A binder at this site on RAD50-interacting protein 1, from aphids of the tribe Aphidini, faced a problem of mixed chemistry. Across a set of helices and loops, nonpolar side chains lay among acids, bases and exposed backbone groups. Covering the nonpolar surface meant displacing water from its polar neighbours, which would then need new partners.

The target sequence, possibly a single domain of the protein: MIKIFSNWIHVNLKIKYIFFRWHIMESLVDENKYSITDSGWMMYETLTENLNTLNKSLPASLFNKCWPILATKMSTFLFNDILLANMFNRGGAQHLLCDIRYKLLPIFSKYTVKPSIYIERLLEACRVLNYEPNFKPVTLKRNEISEILLHRIEHGNMLELE

The starting binder, a nanobody of 125 residues: QVQLVESGGGLVQAGGSLRLSCAASGRNARRFPLGWFRQAPGKEREFVAAIRRTGSITYYADSVKGRFTISRDNAKNTVYLQMNSLKPEDTAVYYCAALYRAYGGNIPPEDVAYWGQGTQVTVSS

Computed backbone of the complex, before any changes:
């Protein structure tokens, strides 16, 4: 069950994020302009519905063991196979952070008061990728921070000014 | 801007080996994943191999798996393609590429940020 659900998540994330060109996304003026209805929304909505179904179908003790494992697998996938696999312009970096904050975290807020602890490394990596001022990561090593920063581009193939 | 300069192309008999090199230079050149594409006469440019910046993760087209090896020297910012057990169907112009994305085994040309000029590889029977 967990393995099958994890494989479904991997397939859906790969399909949706393959169509995202993180290196040429338009910058957001602020986070208030982020639209939750963009092309990735249906994947996160399906994850929400599947978790609700599992919660109703499993004994509480089993579900409480399952969802943290899935949160960790999602976090690891997004870190290794999306963040570390792509180059990001400013808009791409903004959109990934917004996807994590406004799509992913709320899914797990139903099951814990601190959903961020299960994806803390991913969230910190996205904040580093966005050059957040005065942010000091606590879960990332210096070599990991340096690696994340190399995935950020200031200009794509087209001239682009920040 | 990134500049890519290929070398090592030439004529080789079937079953032989050849090693291509590509030196990457310019602002931010070391940030990009690097890869190789090839184009045979009358065919579309196709993916051959890619390597992420750290060098630990590689991808290959199915047609070259087990015969070709991509590697990277980050100190020289140079990518290599070791081609073994060459076949006549490997005959093509080989292009070095700096990539916006290195994931999966069939990276499309639209994910290439910078192209090299190409080097001819000809495999005779």
């Amino acid at each position: 069950m967990i393995k099958i659900f994890s494989n479904w998540i991997h397939v859906n994330l790969k399909i949706k994020y393959i169509f995202f060109r993180w290196h040429i996304m338009e910058s957001l003026v602020d986070e208030n302009k982020y639209s939750i209805t963009d092309s990735g929304w249906m994947m996160y909505e399906t994850l929400t519905e599947n978790l609700n179904t599992l919660n109703k179908s499993l004994p509480a003790s089993l579900f409480n063991k399952c969802w943290p494992i899935l949160a960790t697998k999602m976090s690891t996938f997004l870190f290794n196979d999306i963040l570390l696999a792509n180059m990001f312009n400013r808009g791409g970096a903004q959109h990934l952070l917004c996807d994590i904050r406004y799509k992913l975290l709320p899914i797990f807020s139903k099951y814990t008061v601190k959903p961020s602890i299960y994806i803390e490394r991913l969230l910190e990596a996205c904040r580093v990728l966005n050059y957040e001022p005065n942010f000091k990561p606590v879960t990332l090593k210096r070599n990991e921070i340096s690696e994340i920063l190399l995935h950020r581009i200031e200009h794509g193939n087209m001239l682009e000014l920040e | 801007q990134v500049q890519l300069v290929e070398s090592g192309g030439g004529l080789v008999q079937a079953g032989g080996s050849l090693r291509l090199s590509c030196a990457a230079s310019g602002r931010n050149a070391r940030r990009f994943p690097l890869g190789w594409f090839r184009q045979a006469p009358g065919k579309e440019r196709e993916f051959v191999a890619a390597i992420r910046r750290t060098g630990s993760i590689t991808y290959y087209a199915d047609s070259v798996k087990g015969r070709f090896t991509i590697s990277r020297d980050n100190a020289k910012n140079t990518v290599y393609l070791q081609m073994n057990s060459l076949k006549p169907e490997d005959t093509a112009v080989y292009y070095c590429a700096a990539l916006y994305r290195a994931y999966g085994g069939n990276i499309p040309p639209e994910d290439v940020a910078y192209w090299g000029q190409g080097t001819q590889v000809t495999v005779s029977s």

Numbering runs sequentially along each chain and follows no antibody scheme. All structures and binding effects described here were computed, and only experiments could confirm them.

In the starting model, the binder's CDR1 loop laid Phe32 and Pro33 against target Met87, while Arg31 reached the region around target Leu150. From CDR2, Arg52 hydrogen-bonded to the backbone of target Asn80, and Arg53 formed a salt bridge with target Glu147. In CDR3, Tyr100 and Ala102 made backbone hydrogen bonds with target Met87 and Ala85, Tyr103 lay against target Lys14, Asp81 and Ala85, and Asp111 paired with target Arg21. This was the first working design.

## Trial 1: positions 31 and 101

The pair R31G and R101G outperformed the starting design in silico. In CDR1, Arg31 had rested on target Leu150 and hydrogen-bonded to the backbone of Leu149 and Arg152; in CDR3, Arg101 had leaned on target Asn86. The glycines only grazed the surface, and the binder shifted. Its Arg52 gained a salt bridge with target Asp81 and its Arg53 a hydrogen bond to target His151, although its Tyr103 lost its hold on target Lys14, Asp81 and Ala85.

Removing long side chains may have let the loops settle more favorably, but this trial could not divide the credit. Both glycines entered the working design.

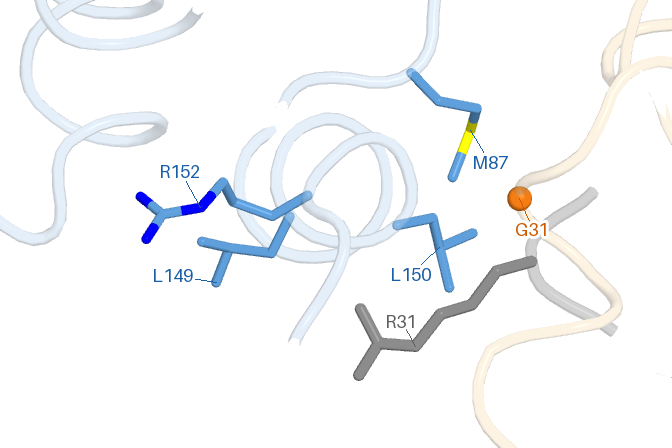
R31G near target Met87, Leu149, Leu150 and Arg152, with the old side chain in gray, the new one in orange and the target's residues in blue. Only one of the repeated predictions is pictured each time, with dashes for its possible hydrogen bonds; the description keeps to bonds found in a majority of the models.

## Trial 2: positions 33 and 101

With P33D and G101N, the binder underperformed the working design in silico. Asn101 added hydrogen bonds to target Asn86 and the backbone of Ile18. However, Pro33 had covered target Met87, whereas Asp33 merely brushed Ala85. The binder's Arg52 also lost its links to target Asn80 and Asp81, and Arg53 left target Leu150.

A carboxylate is a poor replacement for a nonpolar ring beside methionine, and the CDR2 losses may have outweighed the new bonds. Neither substitution was kept.

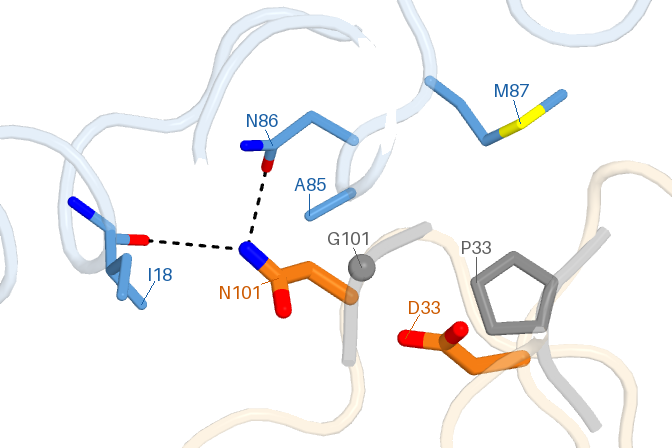
G101N and P33D, with target Ile18, Ala85, Asn86 and Met87.

## Trial 3: positions 99 and 101

L99P and G101P together underperformed by a wide margin in silico. Leu99 and Gly101 had made only glancing contact, near target Met87, Ala85 and Asn86, and the variant could not be placed reliably on the target. Proline restricts the backbone and lacks an amide hydrogen. Prolines flanking binder Tyr100 could therefore have distorted the stretch that hydrogen-bonded to the target's main chain. The pair was dropped.

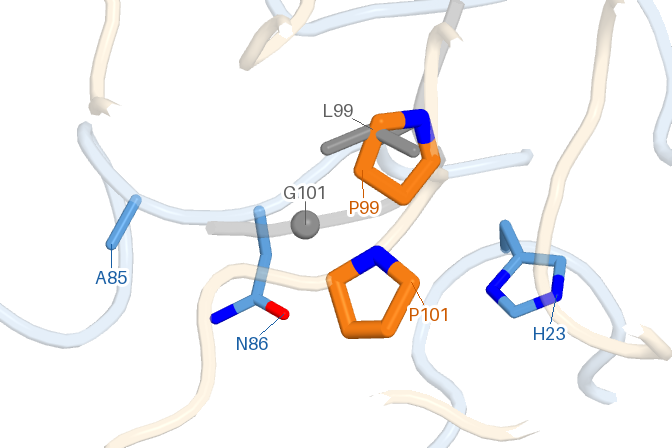
G101P and L99P, with target His23, Ala85 and Asn86.

## Trial 4: position 113

The single substitution A113E also underperformed heavily in silico. Neither alanine nor glutamate at this CDR3 position made sustained contact with the target, and the only loss was the hydrogen bond from binder Arg53 to target His151. The contacts did not explain so large an effect. Ala113 stayed.

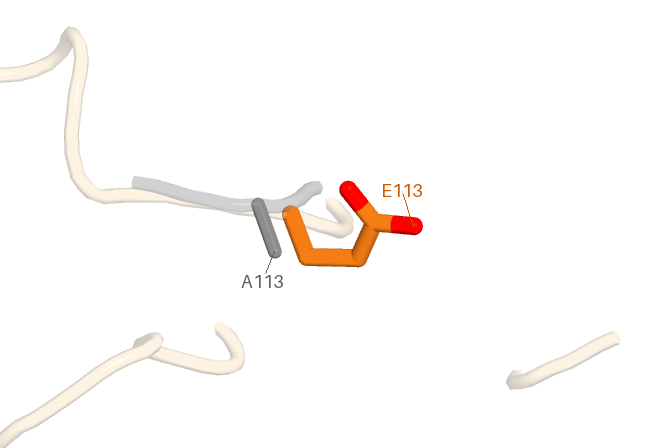
A113E, with no target residue close enough to be drawn.

## Trial 5: positions 32 and 99

A variant carrying F32T and L99I underperformed the working design in silico. Thr32 still touched target Met87, as Phe32 had, but Ile99 lost the faint contact that Leu99 had made there. The binder moved, bringing its Arg27 and Asn28 to target Glu154 and Ile153. Meanwhile, its Pro33 left Met87, its Arg53 lost the bond to His151, and its Ala102 lost the backbone hydrogen bond to Ala85.

The gains at the edge apparently did not repay the loosening at the centre. Phe32 and Leu99 were retained.

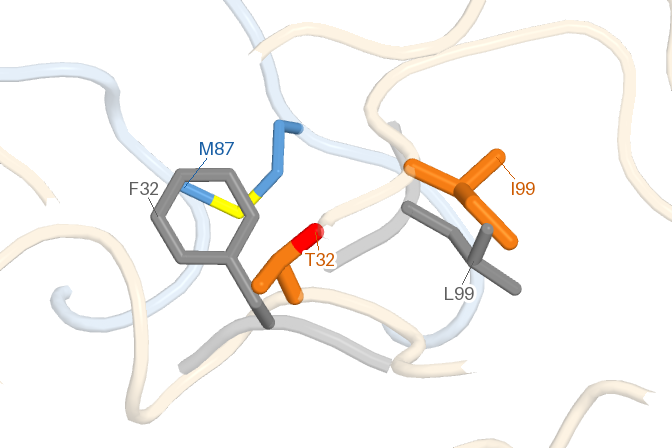
F32T and L99I beside target Met87.

## Trial 6: positions 100 and 101

Combining Y100R with G101F gave a binder that severely underperformed in silico. Tyr100 had set its ring against target His23 and Ile153, while Gly101 took up almost no room beside Ala85 and Asn86. No dependable binding arrangement emerged for the variant. Arginine may have suited the partly nonpolar surface poorly, or phenylalanine may have crowded the loop. Both were discarded.

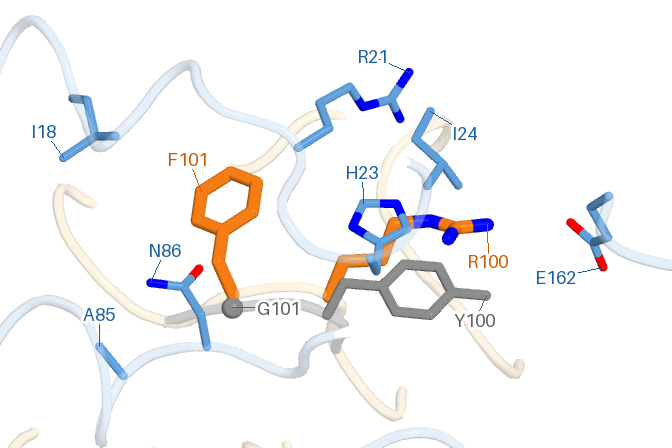
Y100R and G101F, with the variant laid onto the earlier design's pose, near target Ile18, Arg21, His23, Ala85 and Asn86.

## Trial 7: positions 100 and 103

In silico, Y100E with Y103K greatly underperformed the working design. Tyr100 had covered target His23 and Ile153, and Tyr103 had rested on target Ile18. With both rings replaced by charged groups, the binder's placement became uncertain. Burying charges against isoleucines is costly, and Lys103 might also have been repelled by target Lys14, though neither explanation was tested separately. The working design was unchanged.

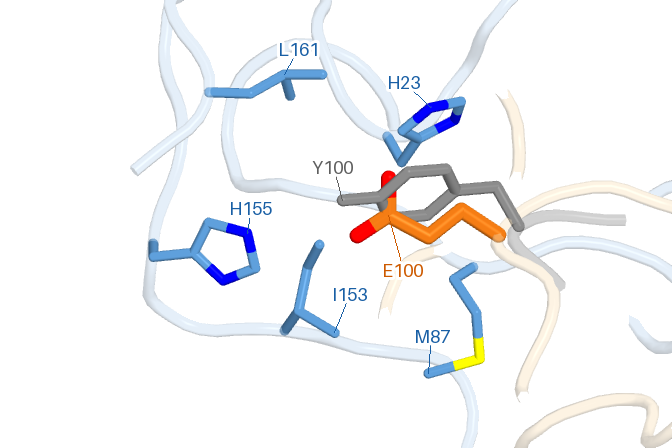
Y100E, with target His23, Met87, Ile153 and His155.

## Trial 8: position 103

On its own, Y103M outperformed the working design in silico. Where Tyr103 had leaned only on target Ile18, Met103 nestled among Lys14, Tyr17, Ile18, Ile82 and Asn86, and its backbone hydrogen-bonded to Lys14.

Methionine is nonpolar, unbranched and flexible, so it could probably follow a recess between the helices that a rigid ring fitted less well. Met103 was carried forward.

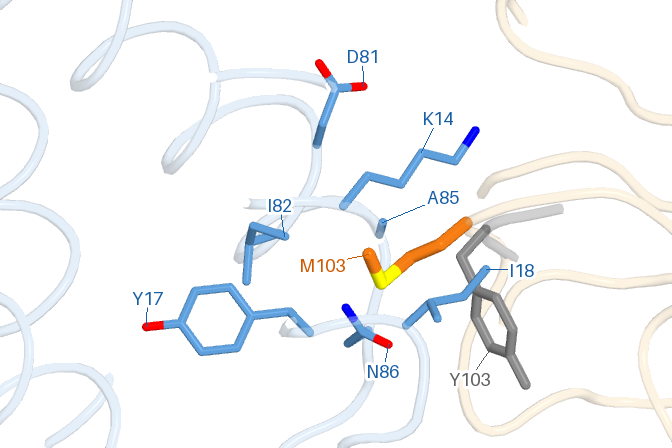
Y103M among target Lys14, Tyr17, Ile18, Ile82 and Asn86.

## Trial 9: positions 28 and 100

Next came N28D and Y100W, which together outperformed the working design in silico. In CDR1, Asp28 remained peripheral, skimming target Glu154 as Asn28 had, and now Met87 too. Trp100 kept the tyrosine's contacts with target His23 and Ile153 and its backbone bond to Met87, while adding a hydrogen bond to His23 and close contact with Met87. Elsewhere, binder Thr54 bonded to target Glu147, although Arg53 lost His151 and Met103 lost Asn86.

Tryptophan offers a broad face and a hydrogen-bond donor, a plausible match for histidine beside nonpolar residues. Its contribution was not isolated, however, and both substitutions joined the working design.

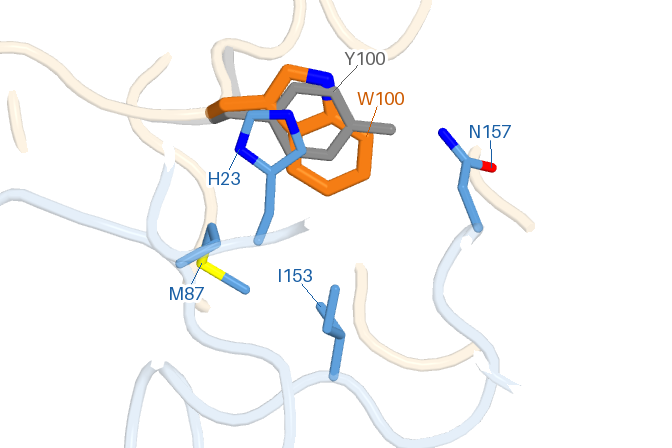
Y100W, with target His23, Met87 and Ile153.

## Trial 10: positions 33 and 53

The combination of P33S and R53M underperformed in silico. Ser33 kept the proline's light contact with target Ala85 but not that with Met87. Met53 lay against target Glu147 and Leu150, as Arg53 had, yet could not form the salt bridge, and binder Thr54 lost its bond to Glu147 as well. Leaving that acid without these partners was a likely cost, though the serine may have contributed. Neither substitution was adopted.

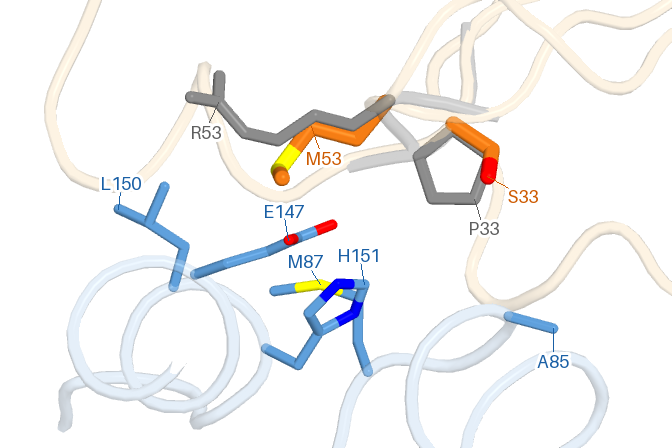
R53M and P33S, with target Ala85, Met87, Glu147 and Leu150.

## Trial 11: positions 100 and 103

Introducing W100V alongside the reversion M103Y made the binder underperform sharply in silico. Val100 preserved the backbone bond to target Met87 and still touched His23, but gave up the hydrogen bond to His23 and the nonpolar contacts with Met87 and Ile153. Tyr103 met target Ile18 and Phe19, abandoning Lys14, Tyr17 and Ile82.

Valine was probably too small to span its patch, and the tyrosine's poorer fit agreed with trial 8. Trp100 and Met103 remained.

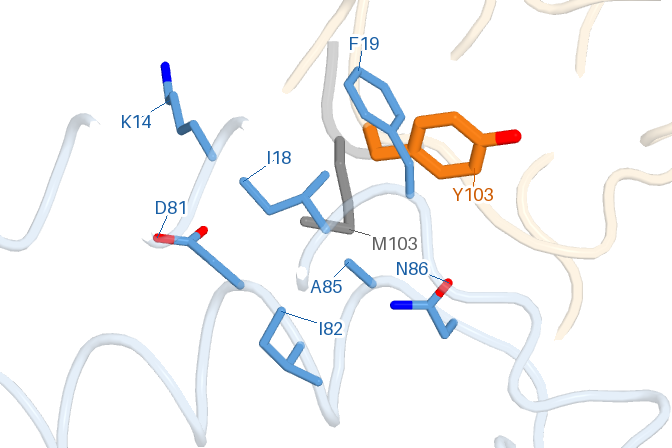
M103Y, with target Lys14, Ile18, Phe19 and Ile82.

## Trial 12: position 31

When G31R restored the original arginine, the variant underperformed in silico. Unlike the glycine, Arg31 engaged the target extensively, lying against Met87 and Leu150, bonding to the backbone of Arg152 and forming a salt bridge with Glu154. However, binder Arg30 lost its contact with Leu150, and Arg53 fitted less closely against Glu147.

This isolated substitution showed that a residue could gain contacts while the design lost ground, perhaps because it displaced its neighbours. Gly31 was kept.

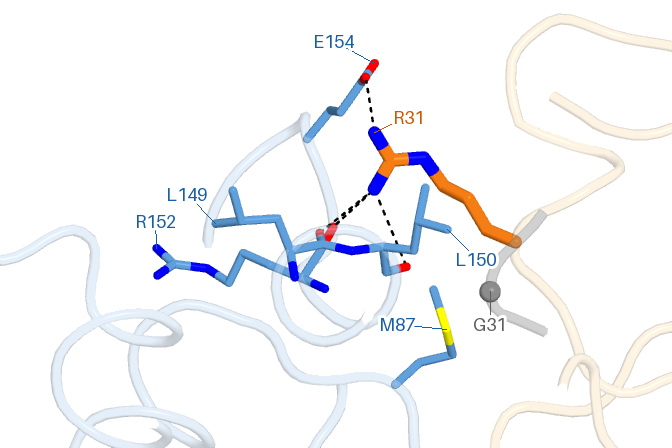
G31R, with target Met87, Leu150, Arg152 and Glu154.

## Trial 13: position 53

R53G underperformed the working design in silico. Arg53 had supplied both a salt bridge to target Glu147 and a long chain lying across Glu147 and Leu150; glycine made no lasting contact. New contacts from binder Asp28, Thr54 and Met103, with target Glu154, Glu147 and Asn86 respectively, did not compensate. Together with trial 10, this suggested that the positive charge mattered here. Arg53 stayed in place.

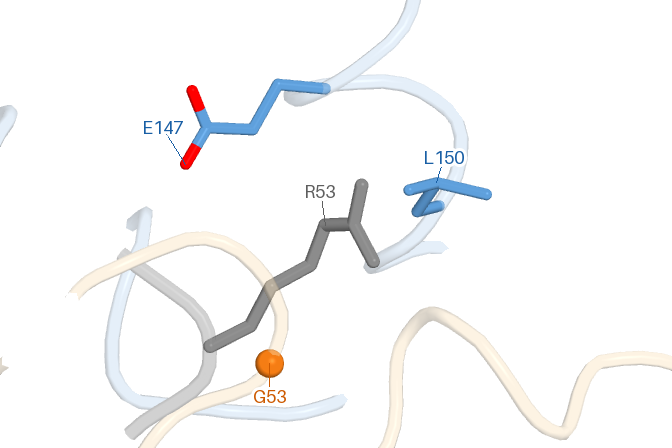
R53G beside target Glu147 and Leu150.

## Trial 14: positions 31 and 101

Two serines, G31S and G101S, yielded a variant that underperformed in silico. Where the glycines had hardly met the target, Ser31 touched Met87 and bonded to the backbone of Leu150, and Ser101 bonded to Asn86. Binder Met103 regained target Asn86, but Thr54 lost its hydrogen bond to Glu147.

The added contacts did not account for the decline. One or both positions may have needed glycine's small size or backbone freedom, and both glycines were retained.

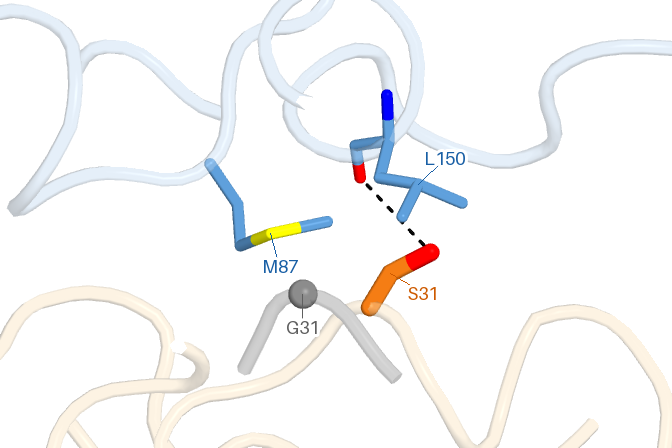
G31S near target Met87 and Leu150.

## Trial 15: positions 105 and 108

With G105S and P108K, the binder roughly matched the working design in silico. These CDR3 positions had no persistent target contact before or after, which probably explained their tolerance, although binder Trp100 lost its close fit against target Met87. The substitutions were not carried forward.

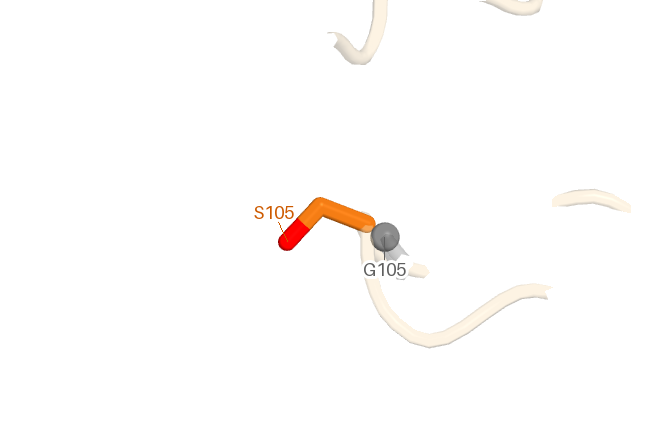
G105S, with no target residue near enough to be shown.

## The resulting design

The best design overall came from trial 9 and carried N28D, R31G, Y100W, R101G and Y103M. It far outperformed the starting binder in silico, and its interface was predicted with confidence.

Its sequence: QVQLVESGGGLVQAGGSLRLSCAASGRDARGFPLGWFRQAPGKEREFVAAIRRTGSITYYADSVKGRFTISRDNAKNTVYLQMNSLKPEDTAVYYCAALWGAMGGNIPPEDVAYWGQGTQVTVSS

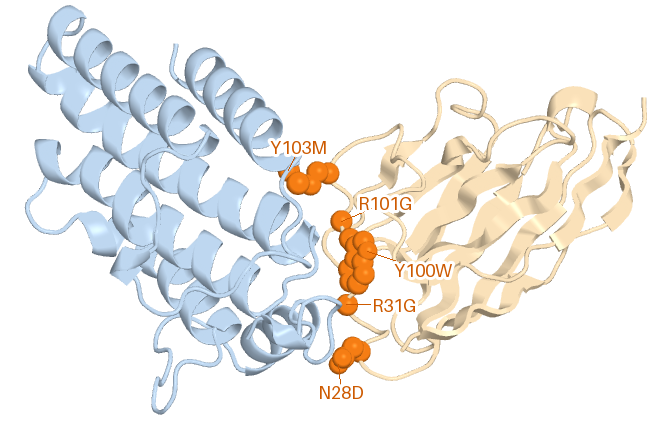
The whole final complex, with the target in pale blue, the binder in pale orange and the side chains that differ from the start as orange spheres.

## What the target asked of a binder

In CDR3, the predictions favored a large aromatic residue at position 100, with tryptophan spanning target His23, Met87 and Ile153, and flexible, nonpolar methionine at 103, among target Lys14, Tyr17, Ile18 and Ile82. Backbone hydrogen bonds from binder Trp100 and Ala102 to target Met87 and Ala85 held this stretch in the model, and binder Asp111 paired with target Arg21.

In CDR2, the favored design met the target's acids with arginines, Arg52 facing Asp81 and Arg53 facing Glu147, supported by a hydrogen bond from Thr54. In CDR1, it kept Phe32 on target Met87 and Arg30 on target Leu150. Glycine was preferred at binder positions 31 and 101, even though larger residues made more contacts.

The predictions argued against removing the charge at binder position 53 or placing glutamate at 113. On the less direct evidence of paired substitutions, they also disfavored charged or small residues at 100, lysine at 103, prolines at 99 and 101, threonine at 32 and polar replacements for Pro33.